The target is a bacterial HdeA/HdeB family protein.

Target sequence: MKSKILTGLLLAAISLPAYTATVRMMGAGNVTCKEWTQLRTSMEYFSVGNWVLGFLSSTAWNTGKDILSAKKADTLFGAVDEFCSKETDQSIADAAVELADQLLDKASTQ

Starting binder: NPPPSSLGGYLEVEYEIPKEDALKLQLFLITVTLLAIEEVEKNGGSEEEEKKAVKIILAAFEIVEKEMRKLRRKYRKPKRKN

Here is the predicted structure of the unmutated complex.
């Protein structure tokens, strides 16, 4: 095989994927979905909401995909609301990970 | 009543995907890659055939990334520590 790019892709394919990991997340992401839903009925959710926006911004930065293009914060908070209505005992970090994955999936399908 | 956020508090997000599930995705990726490379070699190794193979292989990588994200969510164990 003479192609440098095909050789590189084959080497990447035979690298073992990470199947175990522990990732530390700091800050307001430890807020539960139950607490988020309560905070949403007042103006007290902004600190937690900003944490979510920071998480998503970092995702865009690190992947190079502009997943937040033309998105409004209210739309993103609505997506967190939807996740939390189904997963009340999970955390805002869980919601942010799910939302990031959904936005990355949409960026892939055009 | 909103919970207090503490400076230095953190959440550990942990996942442990069953090794068989991860290896099946890796095998799929390797198989698609080898078949695409084989097809290029069968068709004379032209630049056009190479571009087709790259597109196929990258599509397989994208499928695997999507499936790995689903598995990481399925096998997550969120932990809270302050």
């Amino acid at each position: 095989m003479k192609s440098k790019i095909l050789t590189g892709l084959l080497l990447a394919a035979i690298s073992l994927p990470a199947y175990t990991a522990t990732v530390r997340m700091m800050g307001a992401g430890n807020v539960t979905c139950k607490e988020w839903t309560q905070l949403r009925t007042s103006m007290e959710y902004f600190s937690v909401g900003n944490w979510v926006l920071g998480f998503l911004s970092s995702t865009a930065w690190n992947t190079g995909k502009d997943i937040l293009s033309a998105k409004k914060a209210d739309t993103l908070f609505g997506a967190v609301d939807e996740f939390c209505s189904k997963e009340t005992d999970q955390s805002i970090a869980d919601a942010a990970v799910e939302l990031a994955d959904q936005l990355l999936d949409k960026a892939s399908t055009q | 009543n909103p919970p207090p956020s503490s400076l230095g508090g953190y959440l550990e997000v942990e996942y442990e995907i069953p090794k068989e599930d991860a290896l099946k995705l890796q095998l799929f990726l390797i198989t698609v890659t080898l078949l695409a490379i084989e097809e290029v070699e069968k068709n004379g190794g032209s630049e056009e055939e190479e571009k087709k193979a790259v597109k196929i292989i990258l599509a397989a990588f994208e499928i695997v990334e999507k499936e790995m994200r689903k598995l990481r969510r399925k096998y997550r164990k969120p932990k809270r520590k302050n």

All structures and outcomes described here are computed predictions, and none comes from an experiment.

## Mutant 1

Problem: What does N1→Q/L29→M/R73→Y do to the starting binder, the first parent?

Solution: It is predicted to impair binding, so the parent stays. In the binder's second helix, R73 forms salt bridges with target E98 and D101, which neutral tyrosine cannot make. That loss may matter, but the mutant has no reliable pose, and L29, against target A13, changes too.

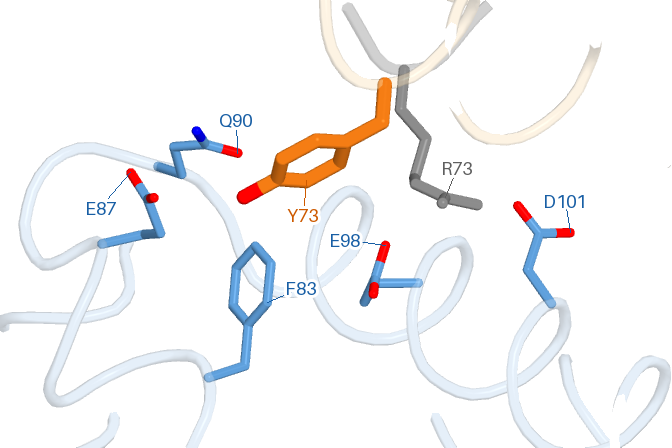
R73→Y is overlaid on the parent's pose, with the old side chain gray, the new one orange and target residues, including E98 and D101, blue. In every panel, a dashed line is a polar contact in that particular model; the text goes by what most predictions agree on, which may be fewer bonds.

## Mutant 2

Problem: How does T33→L/R80→Y fare?

Solution: The pair is predicted to diminish binding. The parent's T33 rests on target L10, while R80 hydrogen-bonds to the backbone of target N30. Leucine might crowd the helices and tyrosine might lose that bond, though the mutant's placement is uncertain.

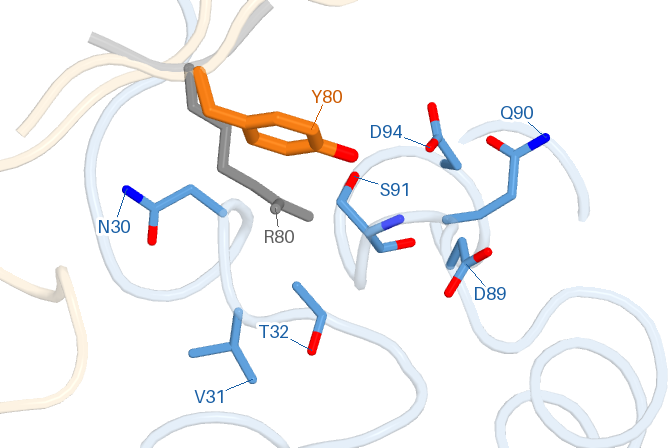
R80→Y is shown near target N30 and T32.

## Mutant 3

Problem: What follows from E14→T/E16→N in the binder's first strand?

Solution: These edits are predicted to improve binding, and the mutant becomes the parent. E14 only grazes the target strand, whereas T14 hydrogen-bonds to target T22. N16 keeps the contact with target T20. The new bond and threonine's preference for strands plausibly help, but neither edit is tested alone.

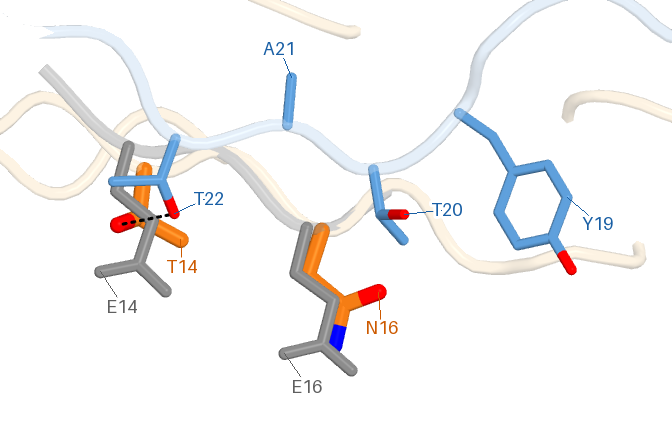
E14→T/E16→N appears beside target T20 and T22.

## Mutant 4

Problem: What is the effect of Y10→D/I17→M/R80→M?

Solution: It is predicted to impair binding severely. The parent's Y10 lies against target R24 and M26, I17 against target Y19, and R80 against target N30. No dependable pose emerges, but small, charged aspartate seems a poor substitute for an aromatic ring, and methionine lacks arginine's hydrogen-bond donors.

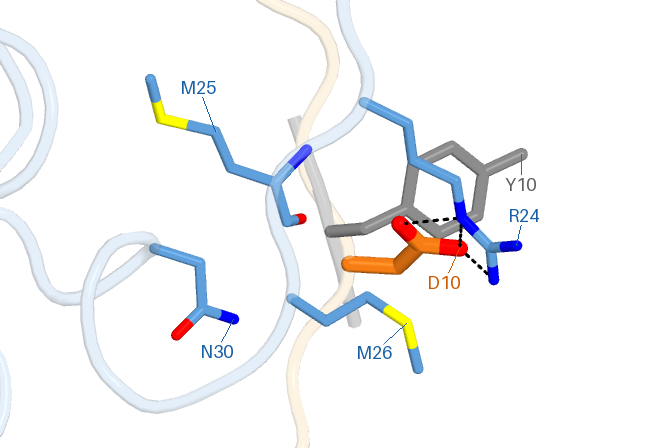
Y10→D is drawn with target R24 and M26.

## Mutant 5

Problem: How does K19→L/L29→Y in the first helix compare with the parent?

Solution: Binding is predicted to diminish. L19 still touches target Y19, and Y29 still touches target A13, but binder F61 loses its contacts with target A12 and A13. The bulkier tyrosine may displace F61, outweighing gains elsewhere along the first helix.

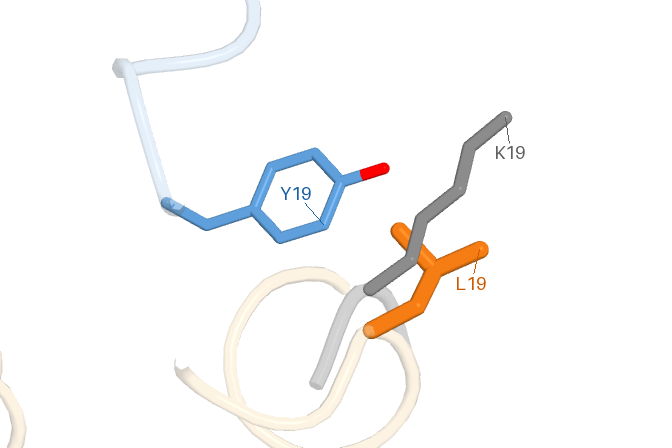
K19→L sits beside target Y19.

## Mutant 6

Problem: What happens with L29→F/R80→A?

Solution: This combination is predicted to impair binding. Its pose is unresolved, but a ring at position 29 may again be too large beside target A13. Alanine also removes the side chain that reaches target N30.

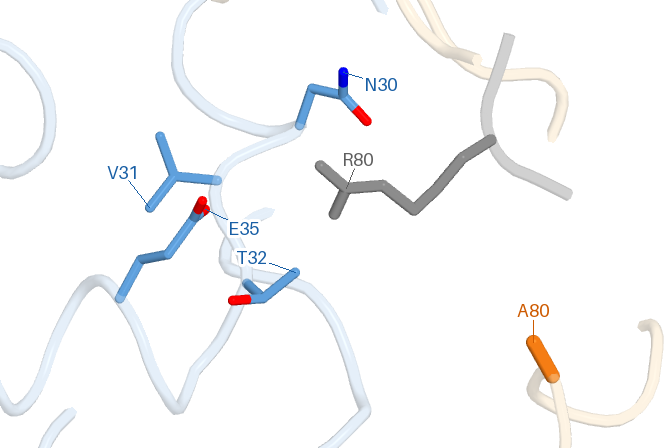
R80→A is overlaid on the parent's pose near target N30 and T32.

## Mutant 7

Problem: What does E12→A/V13→I/I57→W do?

Solution: It is predicted to diminish binding greatly. In the parent, these positions touch target T22, M25 and L9, respectively. Tryptophan could overfill the space between helices, and alanine offers less strand packing, but without a trustworthy pose the cause stays open.

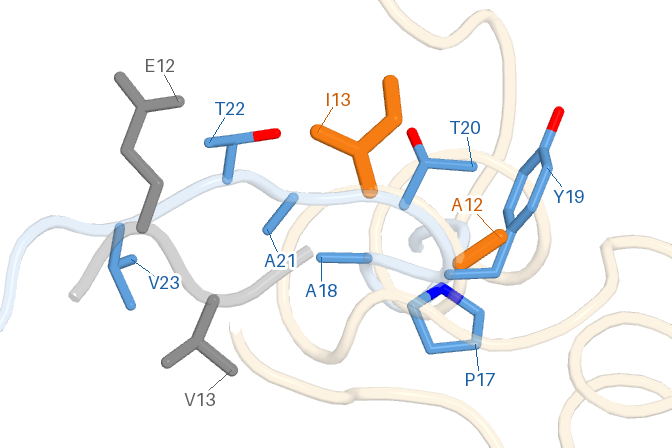
E12→A/V13→I is overlaid on the parent's pose near target T22 and V23.

## Mutant 8

Problem: How does Y10→F/L11→I/V54→T fare?

Solution: Predicted binding is essentially unchanged, and the parent stays. F10 and I11 preserve the strand contacts, including the backbone bond to target M25. T54 only brushes target L9, where valine packs against it, so some loosening here seems tolerable.

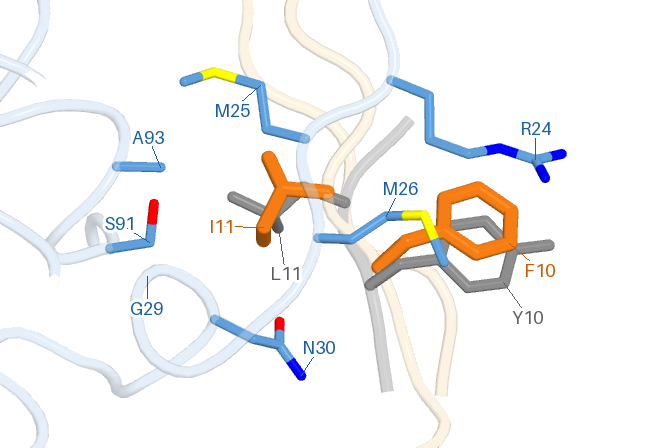
Y10→F/L11→I is shown with target R24, M25, M26 and N30.

## Mutant 9

Problem: What comes of L11→R/Q26→N?

Solution: It is predicted to leave binding about the same, and is not kept. R11 adds a hydrogen bond to target S91 and a salt bridge to target D94. The shorter N26 bonds to the target backbone at A13 and S15 instead of I14 and S15. The added contacts bring no evident net benefit.

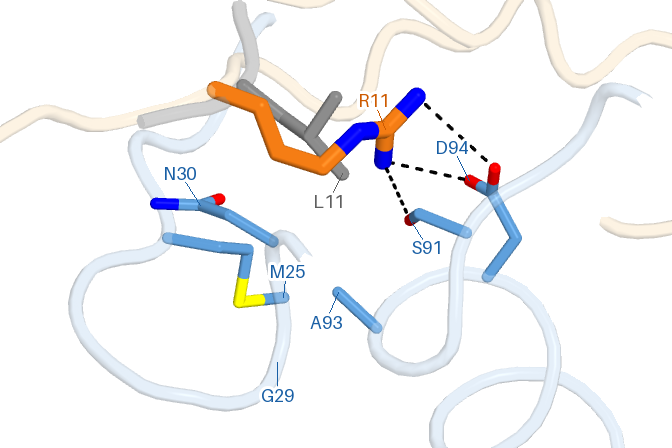
L11→R appears with target N30, S91 and D94.

## Mutant 10

Problem: What does P3→N/L7→S do in the binder's opening loop?

Solution: Predicted binding holds steady, and the parent is retained. Neither position touches the target consistently before or after, which probably explains the tolerance.

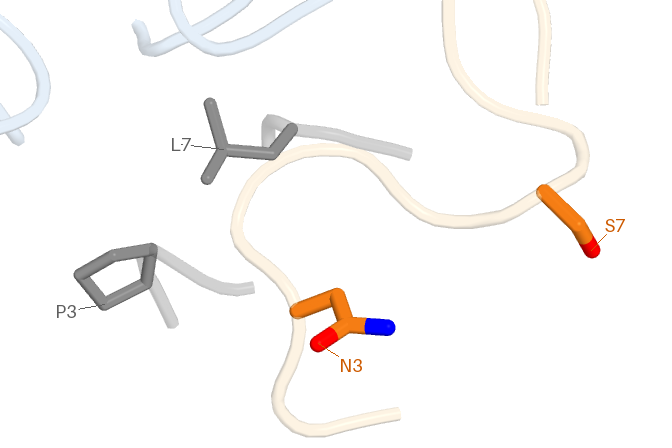
P3→N/L7→S is shown with the parent overlaid on the mutant's pose and no target residue close enough to draw.

## Mutant 11

Problem: What is the effect of N16→V/V54→I/R69→K?

Solution: The edits are predicted to impair binding sharply. The parent's R69 forms salt bridges with target D101 and D105, V54 meets target L9, and N16 meets target T20. Lysine may span the two acids less well, or isoleucine may crowd the helix, but the mutant cannot be placed reliably.

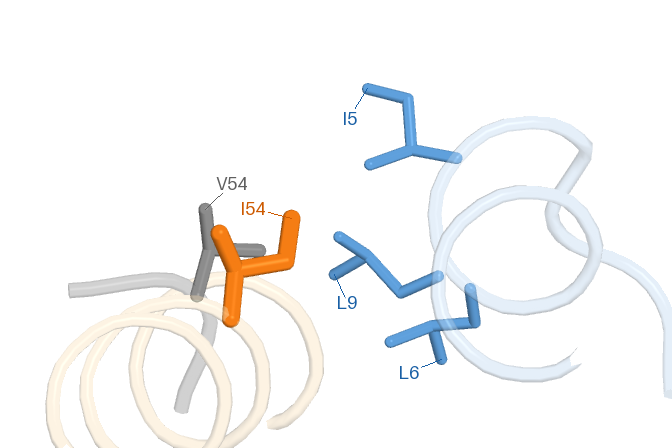
V54→I is drawn with target I5, L6 and L9.

## Mutant 12

Problem: How does E41→Q/E50→D/I57→M compare?

Solution: It is predicted to diminish binding. E50 hydrogen-bonds to target S3 and touches target L6, while the shorter D50 meets target K2 and I5 instead. Binder L34 and I37 also lose target L10, suggesting that the helices shift, although M57 still reaches target L9.

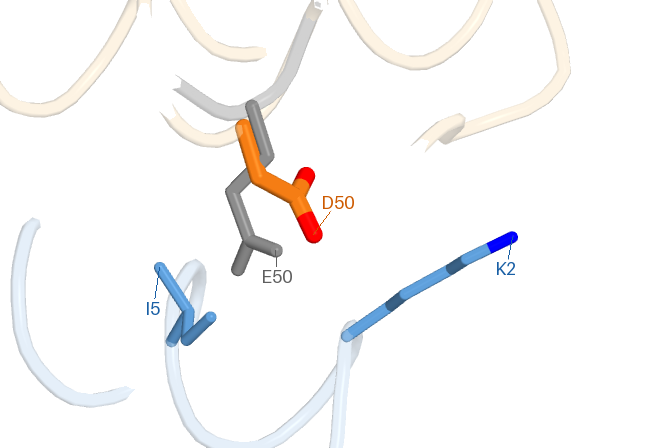
E50→D appears near target K2 and I5, with the parent overlaid on the mutant's pose.

## Mutant 13

Problem: What happens with L11→E/V13→I/P78→T?

Solution: This set is predicted to boost binding and becomes the parent. E11 adds a hydrogen bond to target S91, and I13 keeps valine's contacts with target V23 and M25. Where proline scarcely reaches target D94, T78 packs against it and donates a hydrogen bond. Either new bond could contribute.

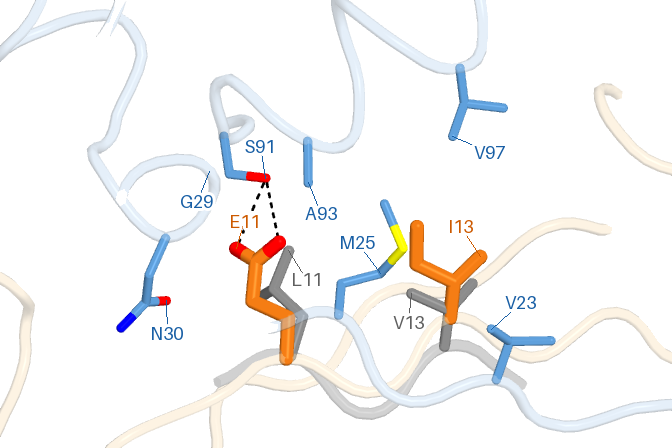
L11→E/V13→I is shown with target V23, M25 and S91.

## Mutant 14

Problem: What follows from P3→G/L29→Q/E50→D?

Solution: Binding is predicted to diminish greatly. Polar Q29 gives up leucine's packing against target A13, and D50 loses the hold on target S3 and L6. Binder Q26 also loses target S15 and P17. The grip appears to loosen at both ends of the target's first helix.

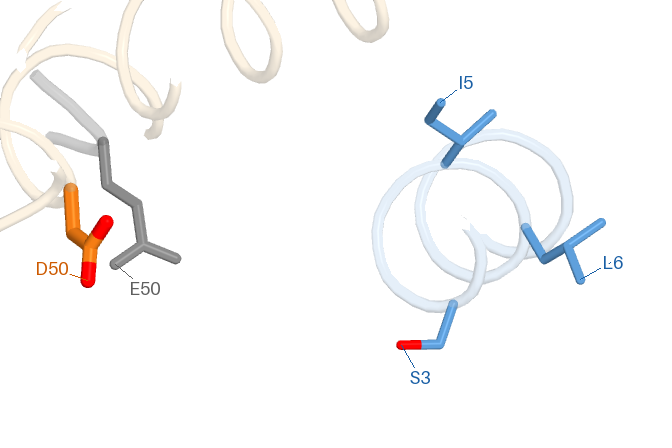
E50→D is drawn with target S3, I5 and L6.

## Mutant 15

Problem: What does I17→A/K19→E/Q26→L do?

Solution: It is predicted to impair binding severely. The parent's I17 and K19 both lean on target Y19, and Q26 hydrogen-bonds to the backbone of target I14 and S15. Leucine cannot make those bonds and alanine offers less surface, both plausible causes in the absence of a clear pose.

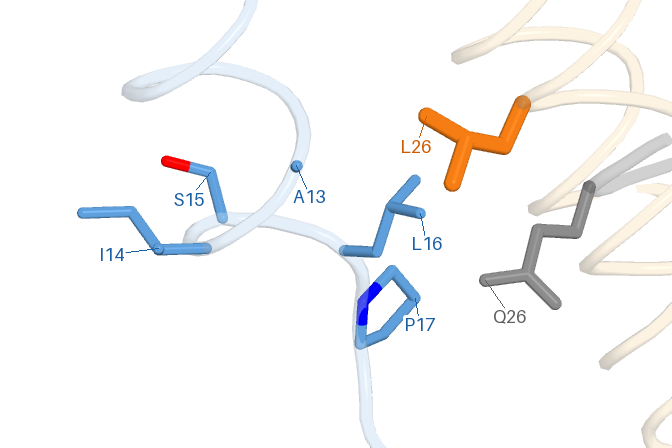
Q26→L appears beside target I14, S15, L16 and P17.

## Mutant 16

Problem: How does I13→L/T14→F/R69→E fare?

Solution: Together the edits are predicted to diminish binding drastically. Phenylalanine lacks the hydroxyl that bonds to target T22, and E69 would put a negative charge near target D101 and D105. Repulsion is a reasonable guess, but the pose is uncertain, and L13 may also fit target M25 differently.

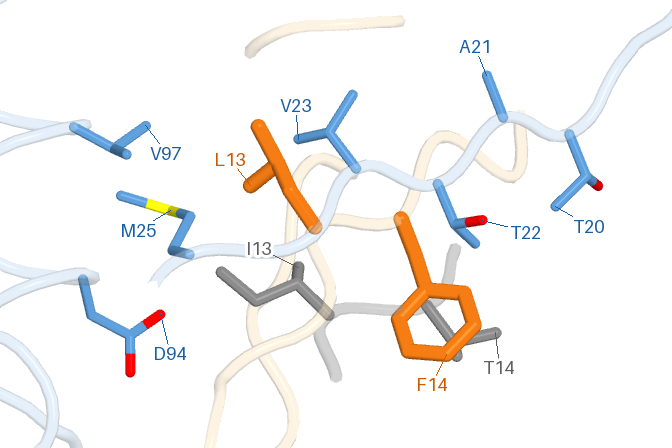
I13→L/T14→F is shown with target T22, V23 and M25.

## Mutant 17

Problem: What comes of Y10→F/I57→L/R76→K?

Solution: It is predicted to impair binding. F10 keeps its packing but loses the hydrogen bond to target R24, a bond absent from the parent of mutant 8. L57 still touches target L9, though binder V54 no longer does. Either loss could matter, while K76 preserves the salt bridge to target D94.

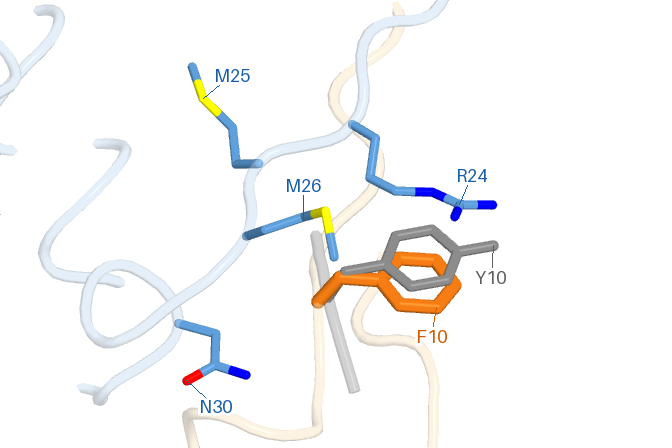
Y10→F sits beside target R24 and M26.

## Mutant 18

Problem: What is the effect of E12→W/L23→W/R76→K?

Solution: These edits are predicted to diminish binding. W12 adds contact with target R24, but binder Y10 loses its hydrogen bond there, and W23 loses leucine's contact with target L16. Since K76 keeps its salt bridge, the bulky tryptophans are the likelier cause.

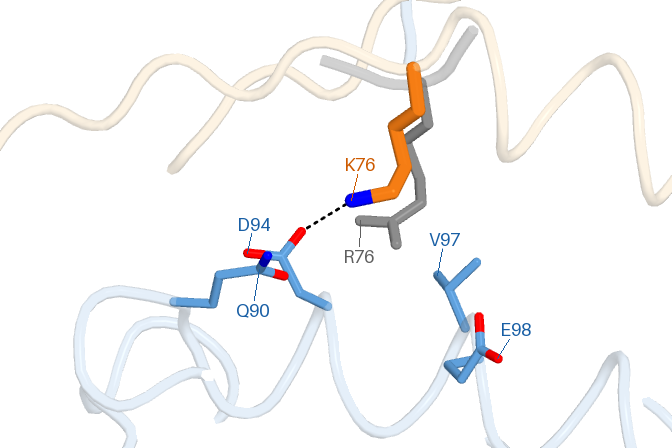
R76→K is drawn with target D94, V97 and E98.

## Mutant 19

Problem: How does E11→L/R76→K compare?

Solution: The pair is predicted to improve binding and is kept. L11 gives up the bond to target S91 but retains target M25 and N30, suggesting that bond is dispensable. K76 still pairs with target D94, and binder R73 gains packing against target E98. These small changes do not clearly explain the gain.

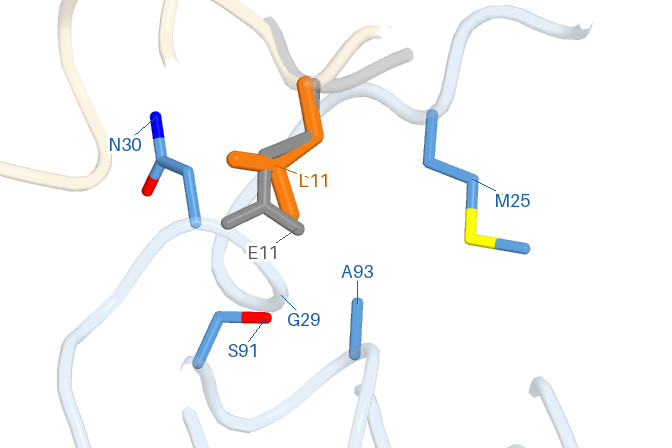
E11→L appears with target M25, N30 and S91.

## What the target wants

Mutant 19 is the best design overall. It carries V13→I/E14→T/E16→N/R76→K/P78→T, a set predicted to boost binding greatly over the start.

Final binder: NPPPSSLGGYLEITYNIPKEDALKLQLFLITVTLLAIEEVEKNGGSEEEEKKAVKIILAAFEIVEKEMRKLRRKYKKTKRKN

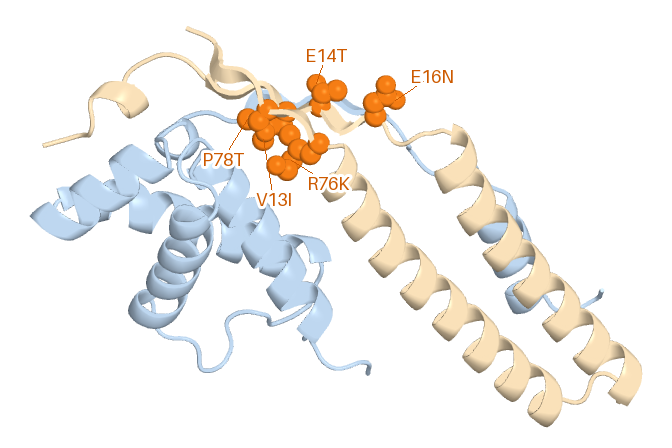
The final complex shows the target in pale blue and the binder in pale orange, with side chains that differ from the start as orange spheres.

The predictions favor a binder strand that pairs with the target backbone from Y19 to M25. It carries tyrosine at position 10, a β-branched hydrophobic residue at 13 and threonine at 14, while position 11 accepts varied chemistry.

Against the target's first helix, they favor moderately sized hydrophobic side chains at binder positions 29, 30, 34, 37 and 57. An amide at 26 and glutamate at 50 anchor the two ends with hydrogen bonds. The acidic target residues D94, E98, D101 and D105 are best matched by positive charges at binder positions 69, 73 and 76, with a hydroxyl at 78.

The predictions disfavor aromatic or polar residues at binder position 29, aspartate at 10 or 50, tryptophan at 23 or 57, and removal of the amide at 26 or the positive charges at 69 and 73. Each preference is an inference, because every mutant combines several edits.